# Fitting a nanobody to the strands and loops of a regulatory protein

This site on the target, a regulatory protein, poses a mixed chemical problem. Its strands expose greasy side chains, while the neighbouring loops offer prolines, bare backbone and acidic groups. A binder has to cover the first kind of surface without leaving polar atoms buried and unpaired.

Target: MPSFKIDLSTAVVFVATAPEPKMVNKKTGERAVDRETNASLSTVGLLVSDEGEGNLYQVTVPETGLPEGLTPGMPVRVVGLKARDWENEFNGQKRHGISFRAVALTAGA

Starting nanobody: QVQLVESGGGLVQAGGSLRLSCAASGSTSSIRFVGWYRQAPGKQRELVAAIILMSSIVYADSVKGRFTLSRDNAKNTVYLQMNSLKPEDTAVYYCNVYTETNYWGQGTQVTVSS

Here is the predicted structure of the unmutated complex.
């Protein structure tokens, strides 16, 4: 499935939830990694306010693209935000959703 | 500097309602973000609802339609009205504001019994 670039040029973005390691297997502690760079991946909650509307997104970001000290409520800029549809099957039931990934976050305005 | 005082937590049966309050004092004119978060034992702290730049209100999907965030600017107080409460809403609820840094309240316990 193709990914879609998300235009944030008119948006203001805040950290909703601080970055947390993205796991492949929580029991073993195995981390998810970027397939091209082998950088470990984290997920971060972002609040996006655009044209009077606010939305909450869970966004995957490589740790090489995360500044230190991100805390809830802190404003950030988002580099390279993309969305992609996904679908899989679990116990005979189809599940689907949208995943979000960004190249980096930068602190500030 | 901002000080936050949360109140309104308690024990309630499923299907019931509670209203949480977060009263802010100190240098409140620079607040850019006000959020309610919750944390259940052994779980990550998660966003429940937030007001961004005094206009945009965002809710977590799990609480949309049940919780309402509002404010009283004269009292510098933000309210979280929680209706149709479920046992999975049980958590410590924290108020957070952002100016140039974060300020957190001490938390208020909400317990929803089945």
């Amino acid at each position: 499935m193709p990914s879609f670039k998300i235009d944030l040029s008119t948006a203001v973005v805040f950290v909703a939830t601080a970055p947390e390691p993205k796991m492949v297997n929580k029991k073993t502690g195995e981390r998810a990694v970027d397939r091209e760079t082998n950088a470990s991946l984290s997920t971060v909650g972002l609040l996006v306010s655009d044209e009077g509307e606010g939305n909450l997104y869970q966004v995957t970001v490589p740790e090489t693209g995360l500044p230190e000290g991100l805390t809830p409520g802190m404003p950030v800029r988002v580099v390279g935000l993309k969305a992609r549809d996904w679908e899989n099957e679990f116990n005979g039931q189809k599940r689907h959703g949208i995943s979000f990934r960004a190249v980096a976050l930068t602190a500030g305005a | 500097q901002v000080q936050l005082v949360e109140s309104g937590g308690g024990l309630v049966q499923a299907g019931g309602s509670l209203r949480l309050s977060c009263a802010a004092s100190g240098s409140t004119s620079s607040i850019r973000f006000v959020g309610w978060y919750r944390q259940a034992p052994g779980k990550q702290r998660e966003l429940v609802a937030a007001i961004i730049l005094m206009s945009s209100i965002v809710y977590a999907d799990s609480v949309k339609g049940r919780f309402t965030l509002s404010r009283d600017n004269a009292k510098n107080t933000v309210y979280l009205q929680m209706n149709s409460l479920k046992p999975e809403d049980t958590a410590v609820y924290y108020c957070n504001v952002y100016t140039e840094t974060n300020y957190w309240g001490q938390g208020t316990q909400v317990t929803v019994s089945s």

Numbering runs sequentially along each chain rather than by an antibody scheme. Every structure and binding outcome here is computed, and none is measured.

At the start, binder Phe33, Ile52 and Leu53 cover a strand patch formed by target Val12, Phe14 and Leu47, while CDR3 meets the target loop from Thr71 to Pro75. Each trial mutates the baseline, the best binder so far, and only improvements carry forward.

## The strand patch and the proline loop

Q: Would I regret ordering Ala50 to Pro, Leu53 to Tyr and Tyr98 to Val?

A: Probably; predicted binding gets far worse. Leu53 normally rests on target Val12 and Phe14, and Tyr98 on target Gly73, Met74 and Pro75. The variant has no reliable pose. Proline may distort a binder strand, but no mutation can be blamed alone.

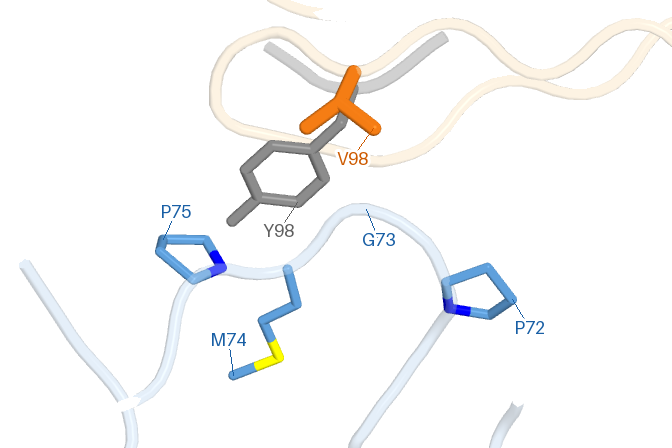
Tyr98 to Val, overlaid on the earlier pose by target Pro72 to Pro75, with the old side chain gray, the new orange and target residues blue. The close-ups each come from a single predicted structure, whose polar contacts are dashed; the discussion ignores those that don't recur across predictions.

Q: Is binding worse or better with Phe33 to Leu and Asn102 to Asp?

A: Worse, by prediction. Leu33 still reaches target Phe14 and Leu47 but loses Gly73. Asp102 gives up asparagine's hydrogen bonds to target Thr71 and the Pro72 backbone, plausibly because a carboxylate cannot donate them. Either loss could matter.

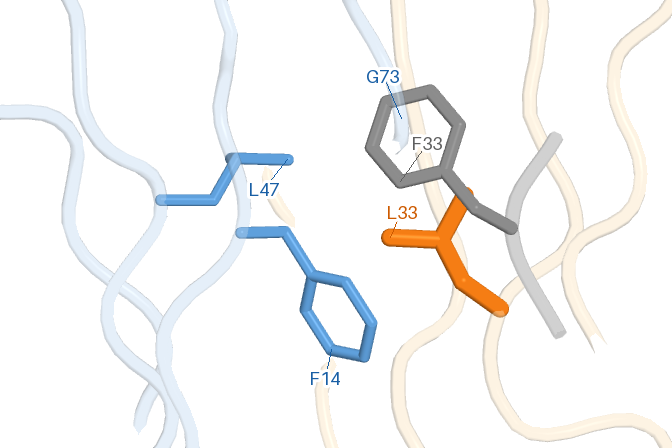
Phe33 to Leu beside target Phe14, Leu47 and Gly73.

Q: What does Arg32 to Lys do to target engagement?

A: Much weaker engagement is predicted. Arg32 only grazes target Phe14 and Pro75, and lysine keeps its charge, yet the binder can no longer be placed with confidence. The contacts do not explain this.

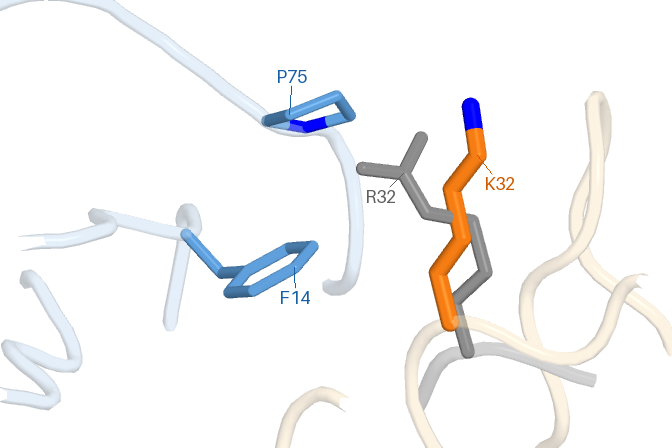
Arg32 to Lys near target Phe14 and Pro75.

Q: Will the target be bound less tightly after Arg32 to Tyr and Tyr98 to Asp?

A: Yes, far less tightly in the model, with no dependable pose. Aspartate replaces a broad ring lying on target Gly73 to Pro75 with a short charged group, probably a poor match, though Tyr32 may contribute.

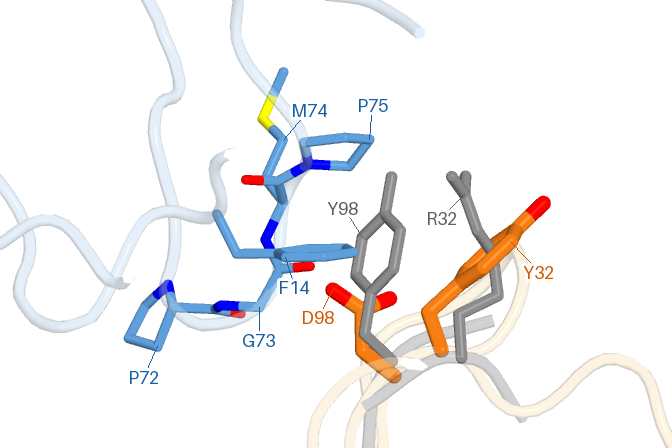
Arg32 to Tyr and Tyr98 to Asp, overlaid on the earlier pose by target Phe14 and Pro72 to Pro75.

Q: Are Arg32 to Leu and Asn102 to His mutations I would regret?

A: Probably; computed binding falls sharply and no convincing complex forms. Histidine may be too bulky where asparagine bonds to target Thr71 and Pro72, but its effect cannot be separated from that of Leu32.

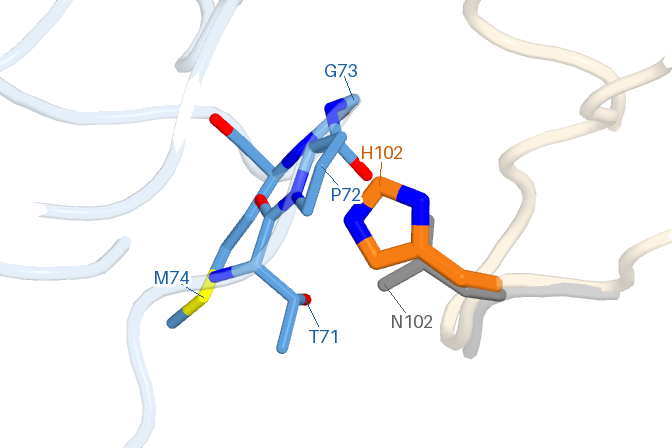
Asn102 to His, overlaid on the earlier pose by target Thr71 to Met74.

## The CDR2 and CDR3 flanks

Q: Is binding worse or better with Ile52 to Asn and Ser56 to Pro?

A: Neither; the prediction is about the same, and the baseline stays. Asn52 keeps target Phe14 but loses target Leu47, while Pro56 trades a hydrogen bond to target Ser49 for packing against Gly52 and Glu53. Binder Met54 and Ser55 pick up target Val12 and Ser49, so gains may offset losses.

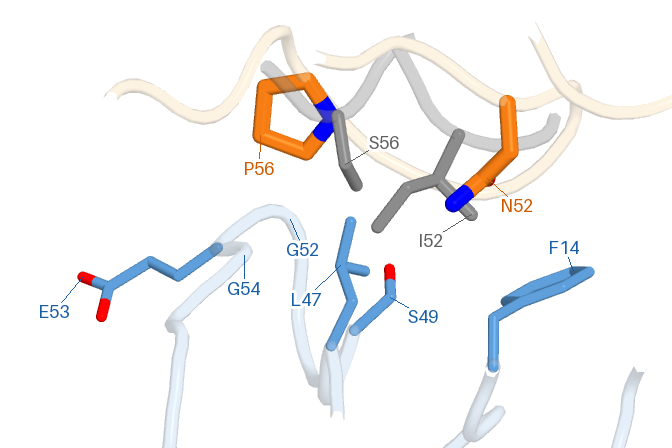
Ile52 to Asn and Ser56 to Pro near target Phe14, Leu47, Ser49 and Glu53.

Q: What follows for target engagement from Asn102 to Ser?

A: Stronger engagement is predicted, and Ser102 joins the baseline. Serine keeps the hydrogen bonds to target Thr71 and the Pro72 backbone. Its small hydroxyl may simply fit against this loop more comfortably than an amide.

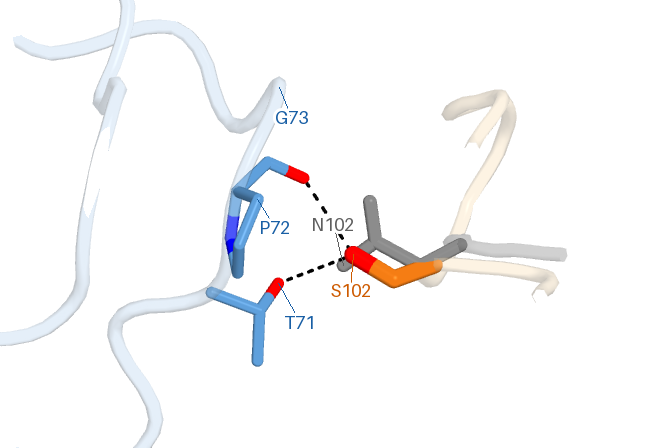
Asn102 to Ser beside target Thr71, Pro72 and Gly73.

Q: Will the target be held less tightly after Ala50 to Val and Ile52 to Asp?

A: Yes, much less tightly by prediction, with no trustworthy pose. Aspartate would put a charge against target Phe14 and Leu47, likely costlier than the neutral asparagine tried earlier. Valine might also crowd the spot where alanine brushes target Leu47.

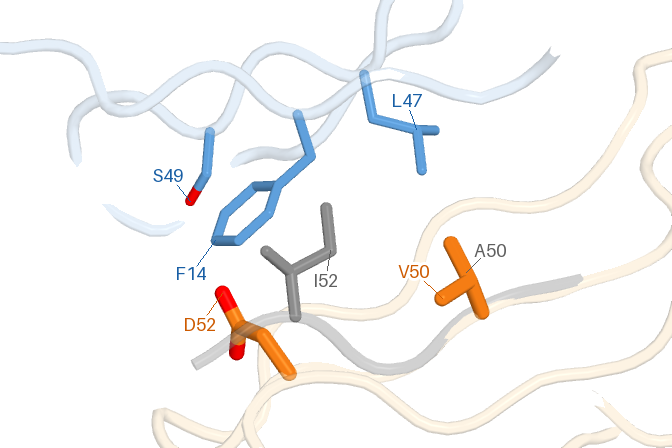
Ala50 to Val and Ile52 to Asp, overlaid on the earlier pose by target Phe14, Leu47 and Ser49.

Q: Would I regret ordering Asn96 to Asp with Tyr98 to Arg?

A: Probably; modelled binding is far worse. Arg98 hydrogen-bonds to target Thr71 and the Pro72 backbone but loses Pro75, and binder Ser102 loses its own bond to target Thr71. Asp96 only skims the loop. The new bonds may not repay the cost of partly burying charges.

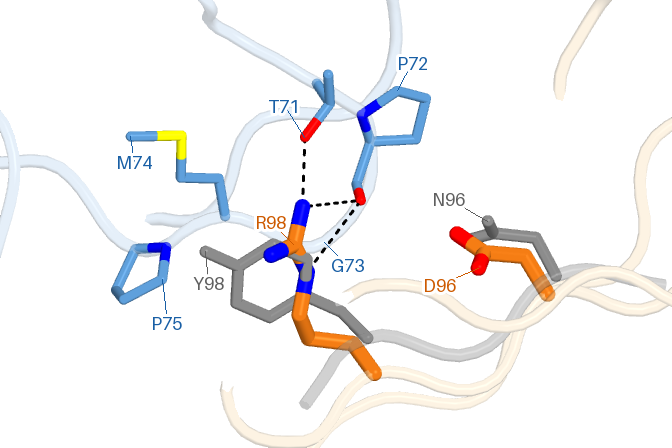
Asn96 to Asp and Tyr98 to Arg along target Thr71 to Pro75.

Q: Is binding worse or better with Phe33 to Ala and Tyr98 to Phe?

A: Far worse in the prediction, which yields no settled pose. Alanine removes the ring spanning target Phe14, Leu47 and Gly73, probably leaving a hollow. The missing hydroxyl at binder position 98 may add to the loss.

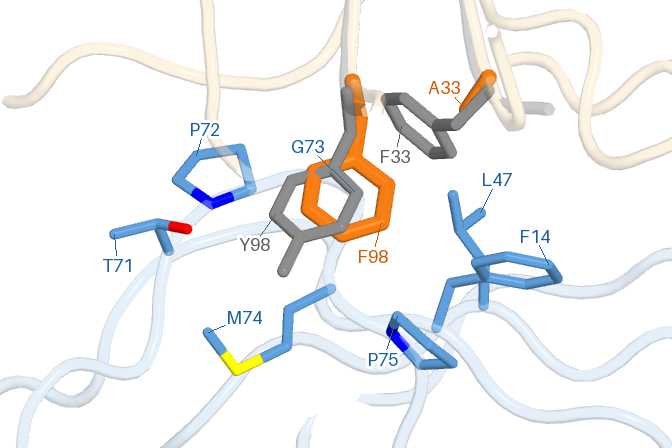
Phe33 to Ala and Tyr98 to Phe, overlaid on the earlier pose by target Phe14, Leu47 and Thr71 to Pro75.

Q: How should Ser56 to Thr and Thr99 to Asn affect engagement?

A: It is predicted to strengthen, and both mutations carry forward. Thr56 loses serine's hydrogen bond to target Ser49 and only brushes that region, while binder Ile52 gains contact with that serine. Position 99 has no steady target contact before or after, so the contacts offer little explanation.

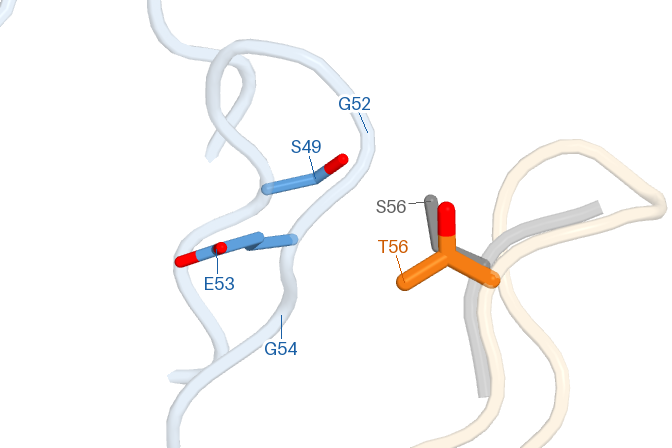
Ser56 to Thr near target Ser49 and Gly52 to Gly54.

Q: Will the target be bound less tightly after Ser102 to Gln?

A: Yes, less tightly in the model. Glutamine keeps the bond to the target Pro72 backbone but loses the one to Thr71, which also slips out of contact with binder Tyr98. A longer side chain seems to suit this loop less well.

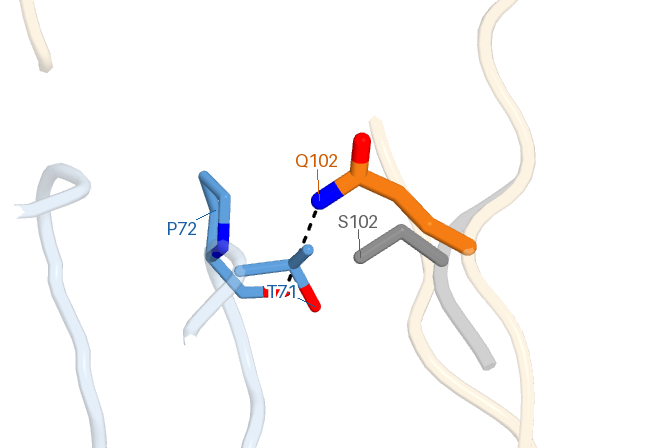
Ser102 to Gln beside target Thr71 and Pro72.

Q: Would I be sorry to order Leu53 to Met and Tyr98 to Leu?

A: Probably; predicted binding gets worse. The binder adopts a different pose, with Met53 away from target Val12 and Phe14, and Leu98 on target Leu56 instead of the proline loop. One or both original residues may help set the orientation.

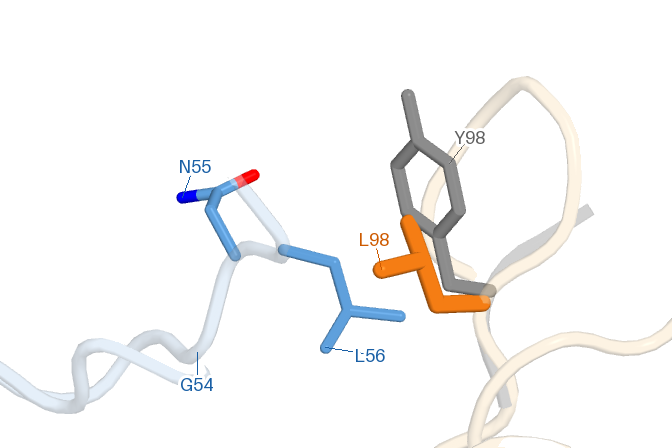
Tyr98 to Leu near target Gly54, Asn55 and Leu56, with the old binder overlaid on the new pose.

Q: Is binding worse or better with Leu53 to Lys and Tyr98 to Phe?

A: Worse, as computed. Both positions keep their target partners, so the contacts do not show why. Lysine's charge beside greasy target Val12 and Phe14 is one candidate, and the lost tyrosine hydroxyl is another.

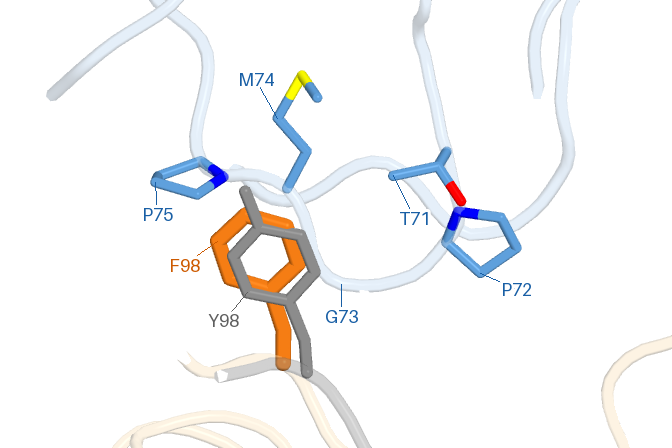
Tyr98 to Phe along target Thr71 to Pro75.

## Around target Phe14 and Pro72

Q: What happens to engagement with Phe33 to Met, Ile52 to Phe and Thr56 to Asn?

A: It is expected to weaken greatly. Phe52 and Asn56 gain contact with target Gly54, but Met33 retains only target Phe14 and the pose shifts. Binder Tyr37 loses its hydrogen bond to the target Ala16 backbone, and binder Leu53 leaves the strand patch. Local gains apparently cannot repay those losses.

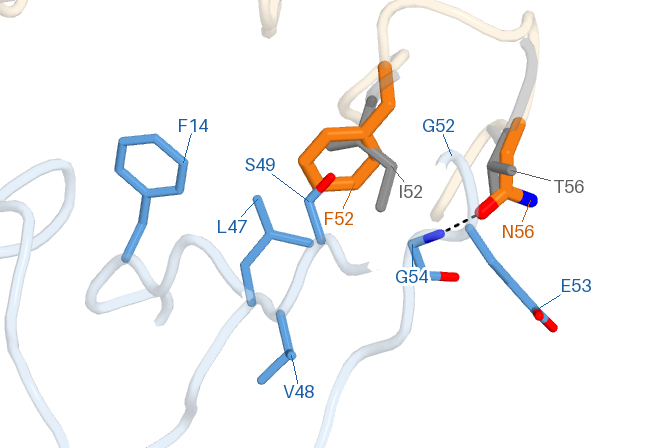
Ile52 to Phe and Thr56 to Asn near target Phe14, Leu47 and Gly54, with the old binder overlaid on the new pose.

Q: Will the grip loosen after Arg32 to Ile, Tyr98 to Met and Ser102 to Leu?

A: Yes, greatly, according to the prediction. Ile32 settles against target Phe14, but Met98 loses target Thr71 and Pro75, and leucine's side chain cannot make serine's hydrogen bonds. Added grease seems a poor substitute for polar fit at this loop.

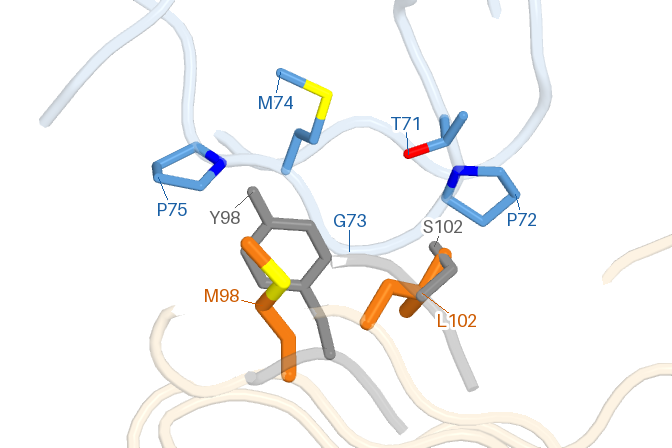
Tyr98 to Met and Ser102 to Leu along target Thr71 to Pro75.

Q: Would I regret ordering Phe33 to Tyr and Asn96 to Met?

A: No, predicted binding improves, and both enter the baseline. Tyr33 preserves the ring's contacts with target Phe14, Leu47 and Gly73. Met96 lies against target Pro72, which asparagine hardly reaches. That nonpolar contact could explain the gain, though neither mutation is tested alone.

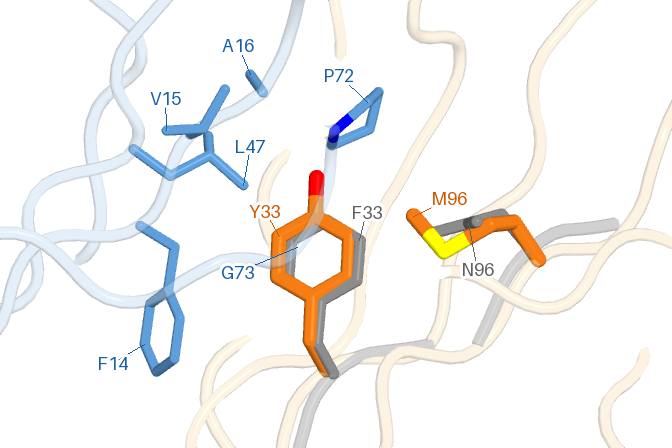
Phe33 to Tyr and Asn96 to Met beside target Phe14, Leu47, Pro72 and Gly73.

Q: Is binding worse or better with Tyr33 to Thr?

A: Worse, in the model. Threonine loses target Leu47 and scarcely reaches Phe14 and Gly73. Binder Thr56 gains a hydrogen bond to target Ser49, but this apparently cannot replace the reach of an aromatic ring.

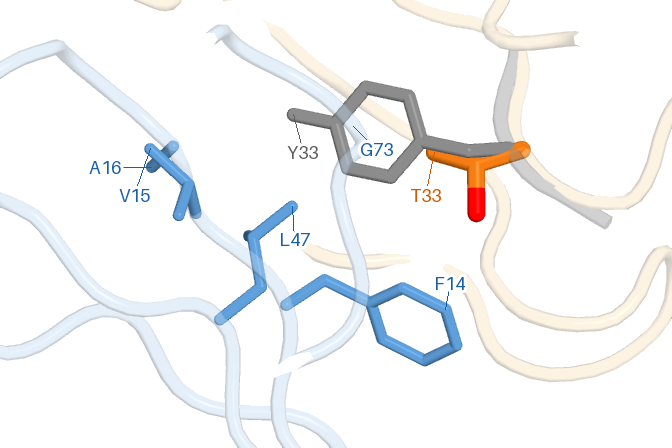
Tyr33 to Thr near target Phe14, Leu47 and Gly73.

Q: What do Arg32 to Gln, Ile52 to Val and Thr56 to Ile mean for engagement?

A: Stronger engagement is predicted, and all three are kept. Val52 still covers target Phe14 and Leu47, Ile56 now presses against target Gly52 and Glu53, and binder Val58 gains target Leu56. Gln32 merely grazes target Phe14. Closer CDR2 packing is a plausible cause, but the credit cannot be divided.

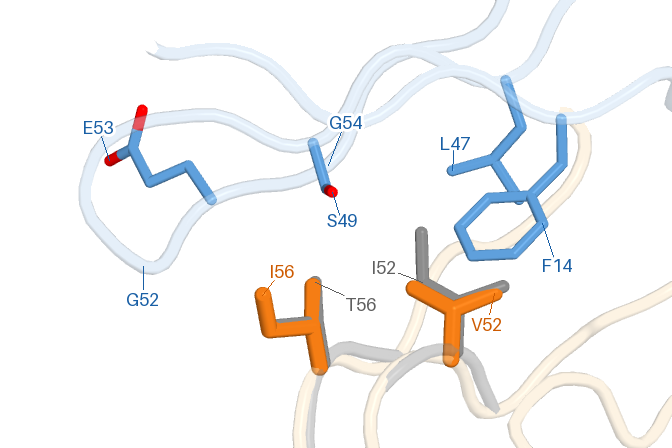
Ile52 to Val and Thr56 to Ile near target Phe14, Leu47, Gly52 and Glu53.

## The whole interface

The best design carries Gln32, Tyr33, Val52, Ile56, Met96, Asn99 and Ser102. It has a confidently modelled interface and is predicted to bind far better than the start.

Final nanobody: QVQLVESGGGLVQAGGSLRLSCAASGSTSSIQYVGWYRQAPGKQRELVAAIVLMSIIVYADSVKGRFTLSRDNAKNTVYLQMNSLKPEDTAVYYCMVYNETSYWGQGTQVTVSS

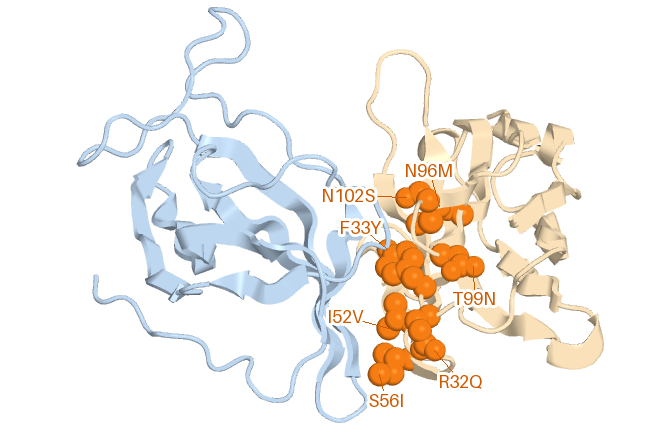
The final complex, with the target pale blue, the binder pale orange and side chains that differ from the start as orange spheres.

Over the target's strand patch, the predictions favor an aromatic ring at binder position 33 and aliphatic side chains at 52 and 53, with Ile56 and Val58 alongside. Against the proline loop, they favor a small hydrogen-bonding serine at 102, with Met96 and Tyr98 supplying packing. Every variant lacking Tyr98 fares worse, although each carries other mutations. In the binder framework, Tyr37 and Gln44 hydrogen-bond to target Ala16 and Glu20, and Trp104 rests on target Pro72.

The predictions disfavor losing the ring at binder position 33, placing longer side chains at 102 and, judging from combined mutations, adding charge at 52, 53, 96 or 98. Position 32 calls for caution: glutamine is accommodated in the best design, yet the seemingly conservative lysine is predicted to weaken binding greatly.